Substitutions in a minibinder against a Pseudonocardia Sigma-70-like protein

The target is a Sigma-70-like protein from Pseudonocardia.

Target sequence, possibly a single domain: MGERVESACELAAQMSEQIIAVMRGVEDPAERHRLIGEVLAENSGVVSELAGLIRESVQAMKDEQGMSYGRIAAELGLSRSRAQQLYDGTR

Starting binder sequence: SREEERQALLDAIAFTKGVIRFIKPDVRIFQMILRKFARQRLTRLDERQSPQIHEIIPRGKAMVPILQELVAELEAALRAVEAQ

Computed backbone of the complex, before any changes:
């Protein structure tokens, strides 16, 4: 079980690194911008879902557990202002 | 304990499904990149990158059913624990 998941995580990291390398290799800034936009569009559903889960975690830590933004930031490895932005939903 | 085992299986299932969700969009991104370079007749993709992209796409496609099978195995194990 662990071997299959570990291989998949290594592949996912390799794929992400290669995508970034392709973007860095596009010399024309306007073309690079358009390609990055298409990459972000392909990932938008996953990114949106993960962002929603992150907001739910911050909301629970604040509302259900009574944590301060400073404590939430420390627990999650964020800045205090970022933790407050996530709680407020400033997307 | 039984509850600890149940929770560990639920966590493993969710994590494995999450990895599938990351791999699928990346395969589509590489296919899009190759399609754009094919339409432009190869002048825009670094010659070193093209073989790497051609190798990584089938690896990504093959990994999806492997992880789906793992999810099925974990779900079966979860049902066994819940039947106790």

All structures and changes in binding described here are computed predictions, with no measurement to confirm them.

1. Changing Met32 to Asn, in the binder's first helix, gives a design that ranks worse than the start. The methionine lies against target Glu38, whereas with asparagine the complex cannot be modelled reliably. A short polar side chain may be unable to cover the same surface. The starting design remains the running best.

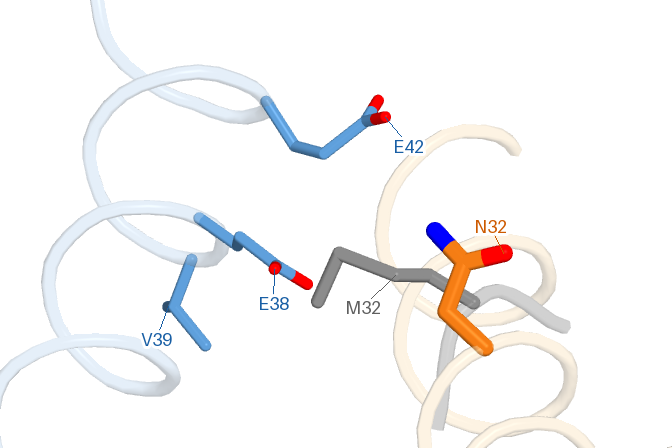
Met32 to Asn beside target Glu38, Val39 and Glu42, with the old side chain gray, the new one orange and target residues blue. Only one of the repeated predictions is pictured each time, with dashes for its possible hydrogen bonds; the discussion ignores those that don't recur across predictions.

2. Met63 to Val, in the binder's second helix, ranks about the same and is not kept. Methionine spans target Ser7, Ala8 and Leu11. The shorter valine lets go of Ser7 but holds the nonpolar Ala8 and Leu11, while binder Leu67 picks up target Val5. That hydrophobic packing is apparently enough.

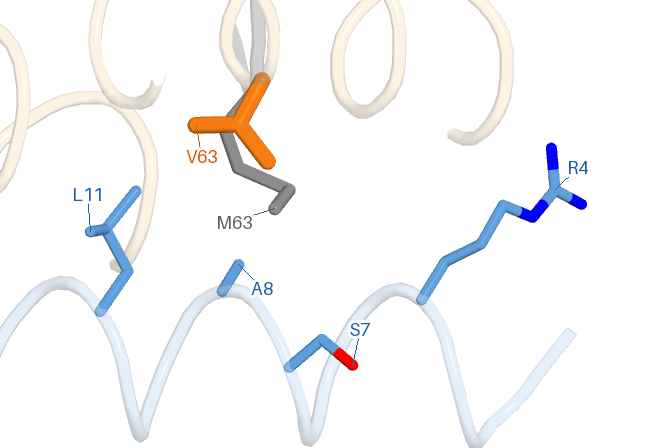
Met63 to Val, with target Arg4, Ser7, Ala8 and Leu11.

3. Lys36 to Arg, in the first helix, leaves the ranking essentially unchanged, so lysine stays. Either side chain rests on target Leu35 and forms a salt bridge with target Glu38. Arginine also brings its positive charge near the target's Arg34, which could cancel any benefit from its broader charged group.

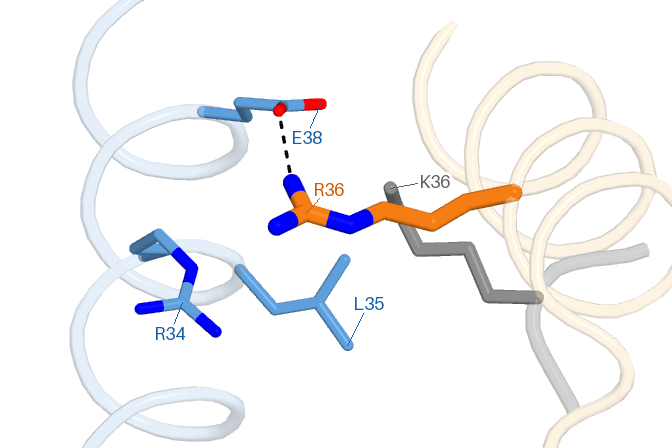
Lys36 to Arg, near target Arg34, Leu35 and Glu38.

4. With Gln49 to Val in the second helix, the design ranks level with the running best and is set aside. Glutamine hydrogen bonds to the backbone of target Ala21 and sits against Val22, which valine only grazes. The hydrogen bond seems to add little, perhaps because water can satisfy the same groups.

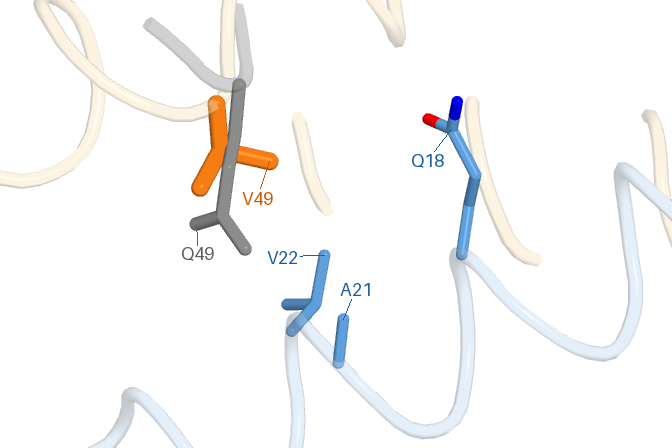
Gln49 to Val, with target Gln18, Ala21 and Val22.

5. Arg28 to Lys, in the first helix, makes no real difference to the ranking, and arginine is retained. Lysine preserves the salt bridge to target Glu42 and also lies along that residue, so either positive side chain appears to serve.

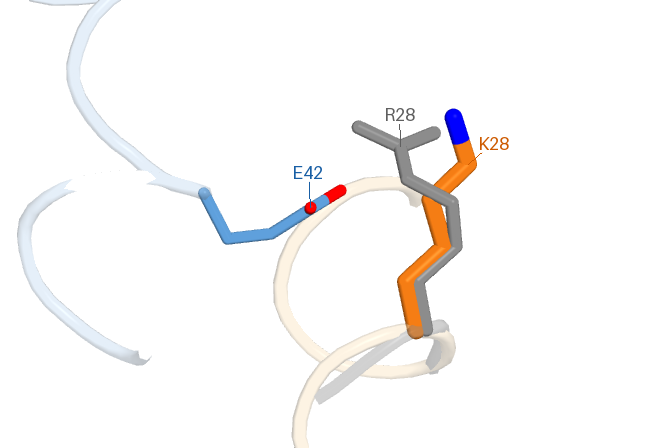
Arg28 to Lys, opposite target Glu42.

6. Gln40 to His, in the loop between the binder's helices, ranks about the same. Glutamine just brushes target Glu31, and histidine makes no lasting contact, so there is probably little at stake at this edge of the interface. The start is still the running best.

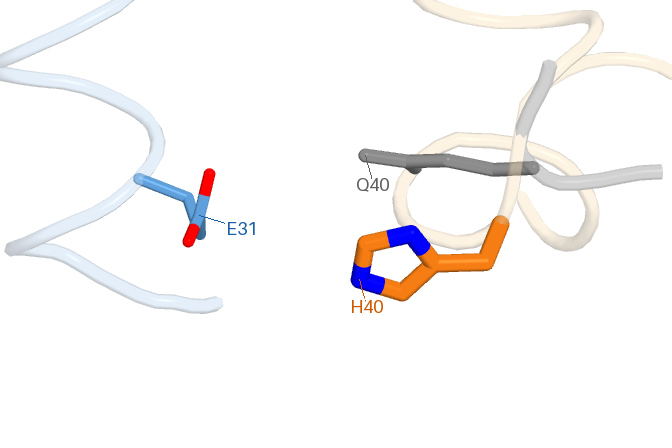
Gln40 to His, near target Glu31.

7. Phe22 to Gln, in the first helix, ranks better and becomes the running best. The phenylalanine has no stable partner on the target, while glutamine settles against target Ala12. Elsewhere, the binder's own Ala12 meets target Met1, and binder Arg21 loses its salt bridge to target Glu49. A flexible polar side chain may suit this position better than an unused aromatic ring, though the other shifts could contribute.

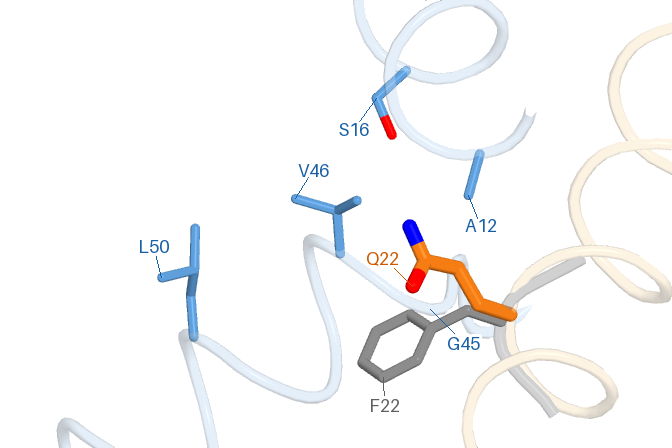
Phe22 to Gln, with target Ala12, Ser16, Gly45, Val46 and Leu50.

8. Met63 to Leu, made on the design carrying Gln22, ranks far worse and is dropped. Methionine lies across target Ser7, Ala8 and Leu11, but the leucine design has no trustworthy placement on the target. Since valine is tolerated here, shape is a likelier cause than hydrophobicity: leucine branches farther from the backbone and may crowd the target helix.

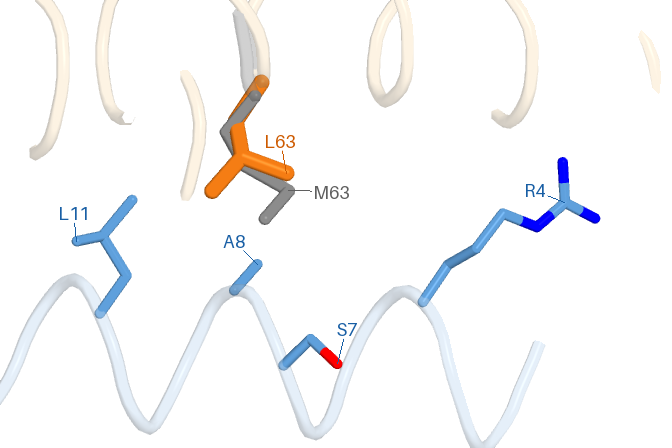
Met63 to Leu, overlaid on the earlier design's pose, with target Arg4, Ser7, Ala8 and Leu11.

9. Taking Phe30 to Asn, in the first helix, makes the design rank far worse. The ring covers target Met15, Gln18 and Ile19, which asparagine hardly reaches, and binder Gln52 loses its hydrogen bond to Gln18. New contacts from binder Ile23, Asp26 and Val27 do not compensate. A small amide probably leaves this largely nonpolar patch poorly filled, and the substitution is discarded.

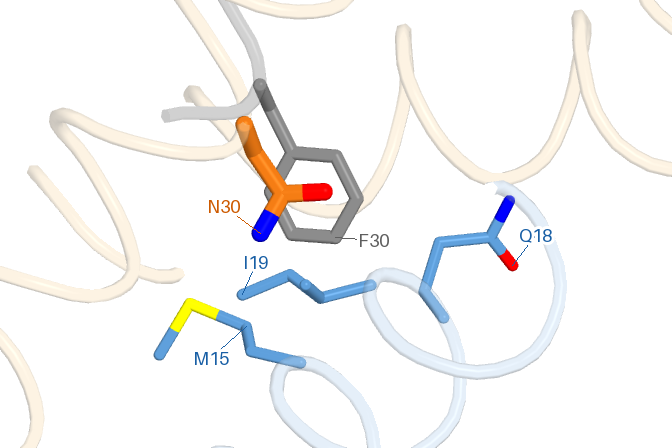
Phe30 to Asn, facing target Met15, Gln18 and Ile19.

10. Val27 to Phe, a turn back along the same helix, ranks far worse, so valine stays. It makes only glancing contact with target Met15, and with phenylalanine no dependable complex emerges. A light contact need not mean spare room, and the ring may simply be too large.

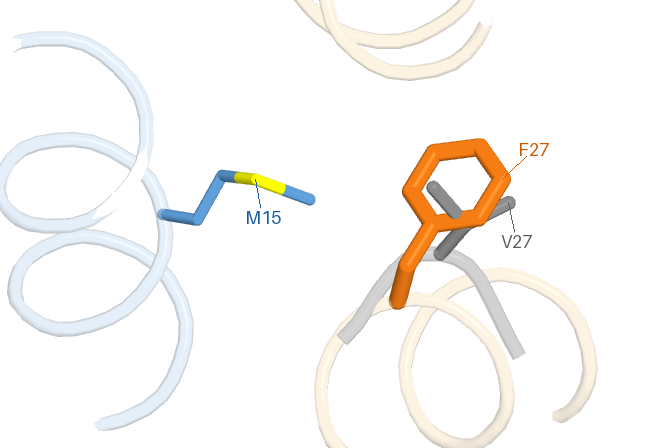
Val27 to Phe, overlaid on the earlier design's pose, with target Met15.

11. The design with Arg59 to Ile, in the second helix, ranks far worse and is not carried forward. Arginine leans on target Leu11 and hydrogen bonds to target Gln14, while the placement of the isoleucine design is uncertain. The site plausibly needs both a long aliphatic stem and a polar tip, and isoleucine offers neither the reach nor the hydrogen bond.

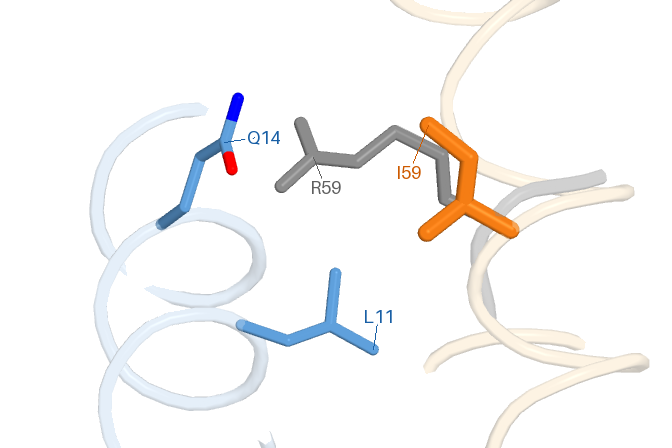
Arg59 to Ile, with target Leu11 and Gln14.

12. Phe30 to Leu ranks better, and Leu30 joins Gln22 in the running best. Leucine keeps the ring's contacts with target Met15 and Ile19, though not Gln18. Binder Asp26 gains a hydrogen bond to target Ser16 and binder Val27 closes onto Met15, while binder Ala12 and Met32 lose target Met1 and Val39, respectively. The asparagine design shows those same gains, so they cannot be sufficient. Leucine may let its neighbours settle while still covering the nonpolar patch.

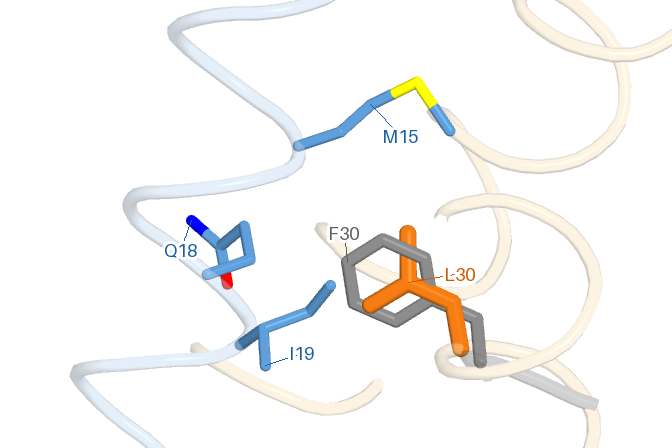
Phe30 to Leu, facing target Met15, Gln18 and Ile19.

13. Met32 to Tyr ranks worse, and methionine is kept. Tyrosine still lies against target Glu38 and even adds a hydrogen bond to it. However, binder Ile29 shifts from target Glu42 to Asn43, and binder Ile33 loses target Met23. The rigid ring may disturb neighbouring packing by more than the new bond repays.

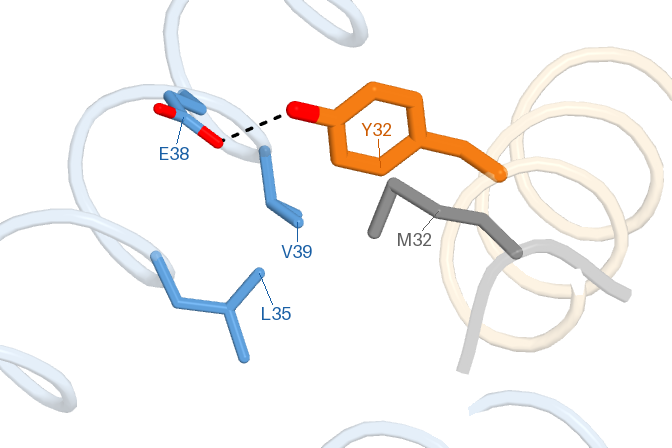
Met32 to Tyr, with target Leu35, Glu38 and Val39.

14. Val19 to Leu, in the first helix, ranks on a par with the running best and is not adopted. The longer side chain trades target Ala8 for Cys9, and binder Asp26 loses its hydrogen bond to target Ser16. This looks like an exchange of comparable nonpolar contacts.

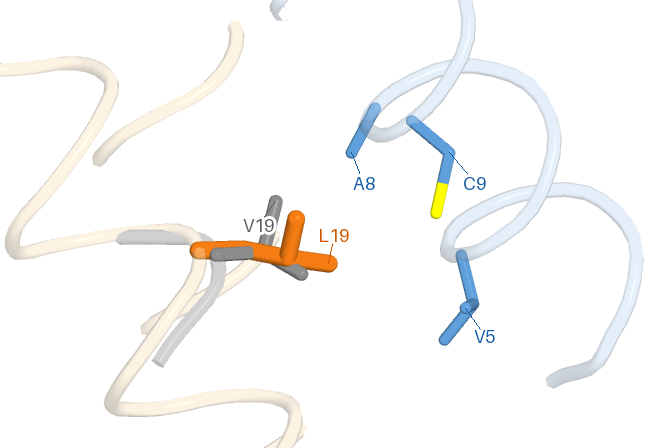
Val19 to Leu, near target Val5, Ala8 and Cys9.

15. With Ile33 to Gln, in the first helix, the design ranks far worse, and isoleucine stays. It nestles against target Val22 and Met23, whereas the glutamine design cannot be positioned with confidence. Both partners are hydrophobic, so an amide here would probably give up water without finding hydrogen bonds in return.

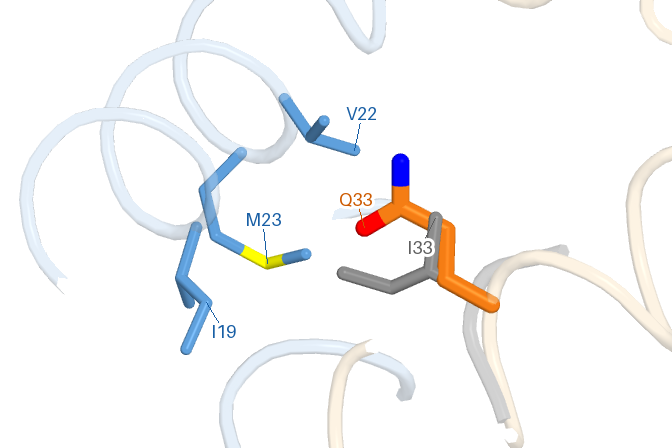
Ile33 to Gln, overlaid on the earlier design's pose, with target Ile19, Val22 and Met23.

16. Asp46 to Gln, in the second helix, ranks better and is added to the running best. Neither residue makes a persistent target contact. Binder Leu30 and Ile53 now pack against target Gln18, which loses its hydrogen bond from binder Gln52, and binder Phe37 leaves target Leu35. These contacts do not clearly explain the gain. Removing a negative charge may help against a target that is acidic overall, or glutamine may favor the helix.

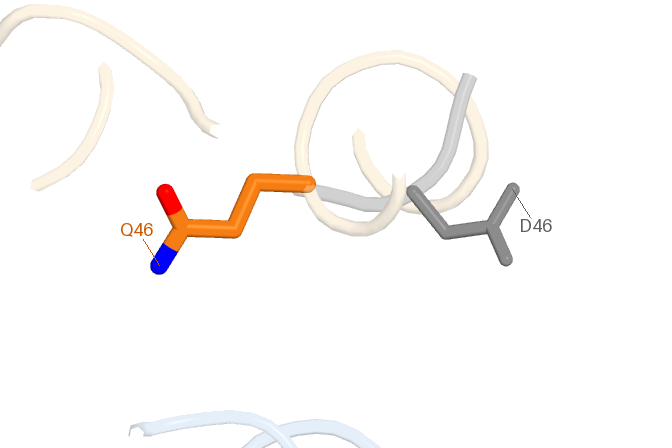
Asp46 to Gln, with no target residue close enough to be drawn.

17. Returning Leu30 to Phe, now with Gln46 present, ranks about the same, so leucine remains. Both cover target Met15, Gln18 and Ile19. The ring restores binder Gln52's hydrogen bond to Gln18, but binder Asp26, Val27 and Phe37 lose their respective contacts with target Ser16, Met15 and Val22. Leucine's earlier advantage therefore seems to depend on the surrounding sequence.

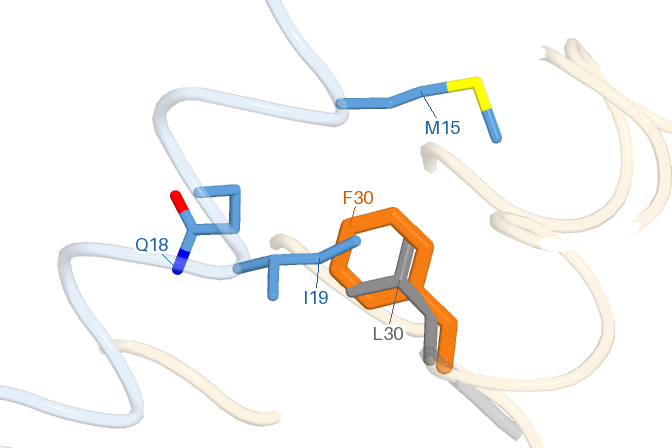
Leu30 to Phe, with target Met15, Gln18 and Ile19.

18. Leu30 to Gln ranks worse and is not kept. Glutamine holds on to target Ile19 and hydrogen bonds to the backbone of target Met15, but gives up leucine's packing against Met15 and Gln18. Binder Ile23 also loses Met15. Together with the asparagine result, this suggests that nonpolar coverage matters more here than a hydrogen bond.

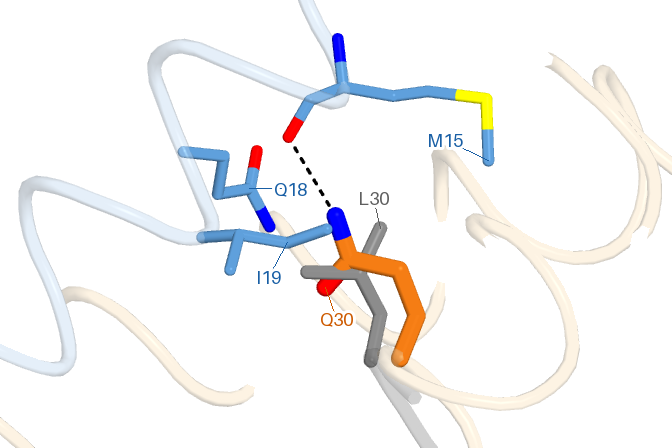
Leu30 to Gln, beside target Met15, Gln18 and Ile19.

19. Met63 to Leu, this time alongside Gln22, Leu30 and Gln46, ranks far worse, and methionine stays. Leucine contacts target Ala8 and Leu11 and misses Ser7, just as the tolerated valine does, so the contacts alone do not explain the drop. Seeing it in both backgrounds suggests that leucine's shape fits this site poorly.

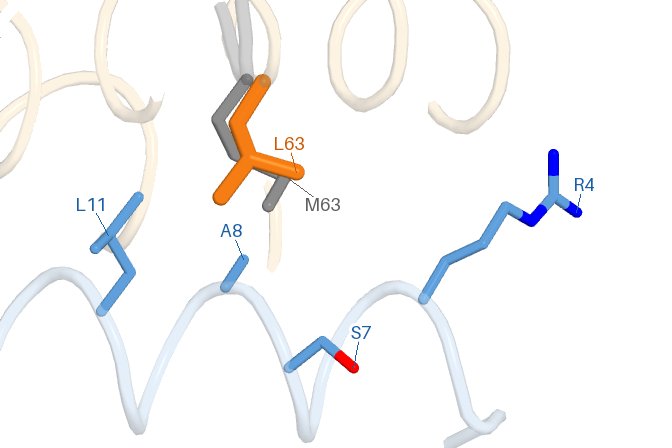
Met63 to Leu, with target Arg4, Ser7, Ala8 and Leu11.

The best design overall is design 16, which combines Phe22 to Gln, Phe30 to Leu and Asp46 to Gln. It ranks far better than the start, and its interface is predicted with confidence.

Final binder sequence: SREEERQALLDAIAFTKGVIRQIKPDVRILQMILRKFARQRLTRLQERQSPQIHEIIPRGKAMVPILQELVAELEAALRAVEAQ

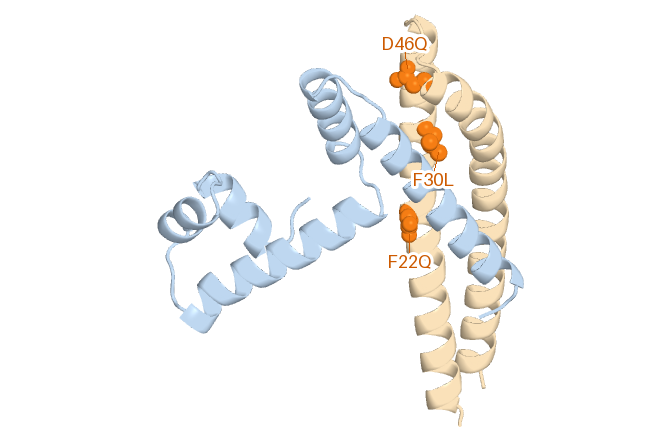
The whole final complex, with the target pale blue, the binder pale orange and the substituted Gln22, Leu30 and Gln46 as orange spheres.

The predictions favor a binder that lays well-fitted nonpolar side chains along the target helix carrying Ala8, Leu11, Met15, Ile19, Val22 and Met23. On the binder, that means leucine or phenylalanine at position 30, isoleucine at 33, methionine or valine at 63, and a compact valine at 27. They also favor binder Arg59, reaching across target Leu11 to Gln14, and binder Met32 against target Glu38. Lysine and arginine serve about equally at binder positions 28 and 36, opposite target Glu42 and Glu38, while glutamine is preferred at the binder's more peripheral positions 22 and 46.

The substitutions to avoid in the binder are polar amides at 30 and 33, a bulky ring at 27, asparagine or tyrosine at 32, isoleucine at 59 and leucine at 63. In these models, preserving the nonpolar fit appears to count for more than adding a hydrogen bond at its expense.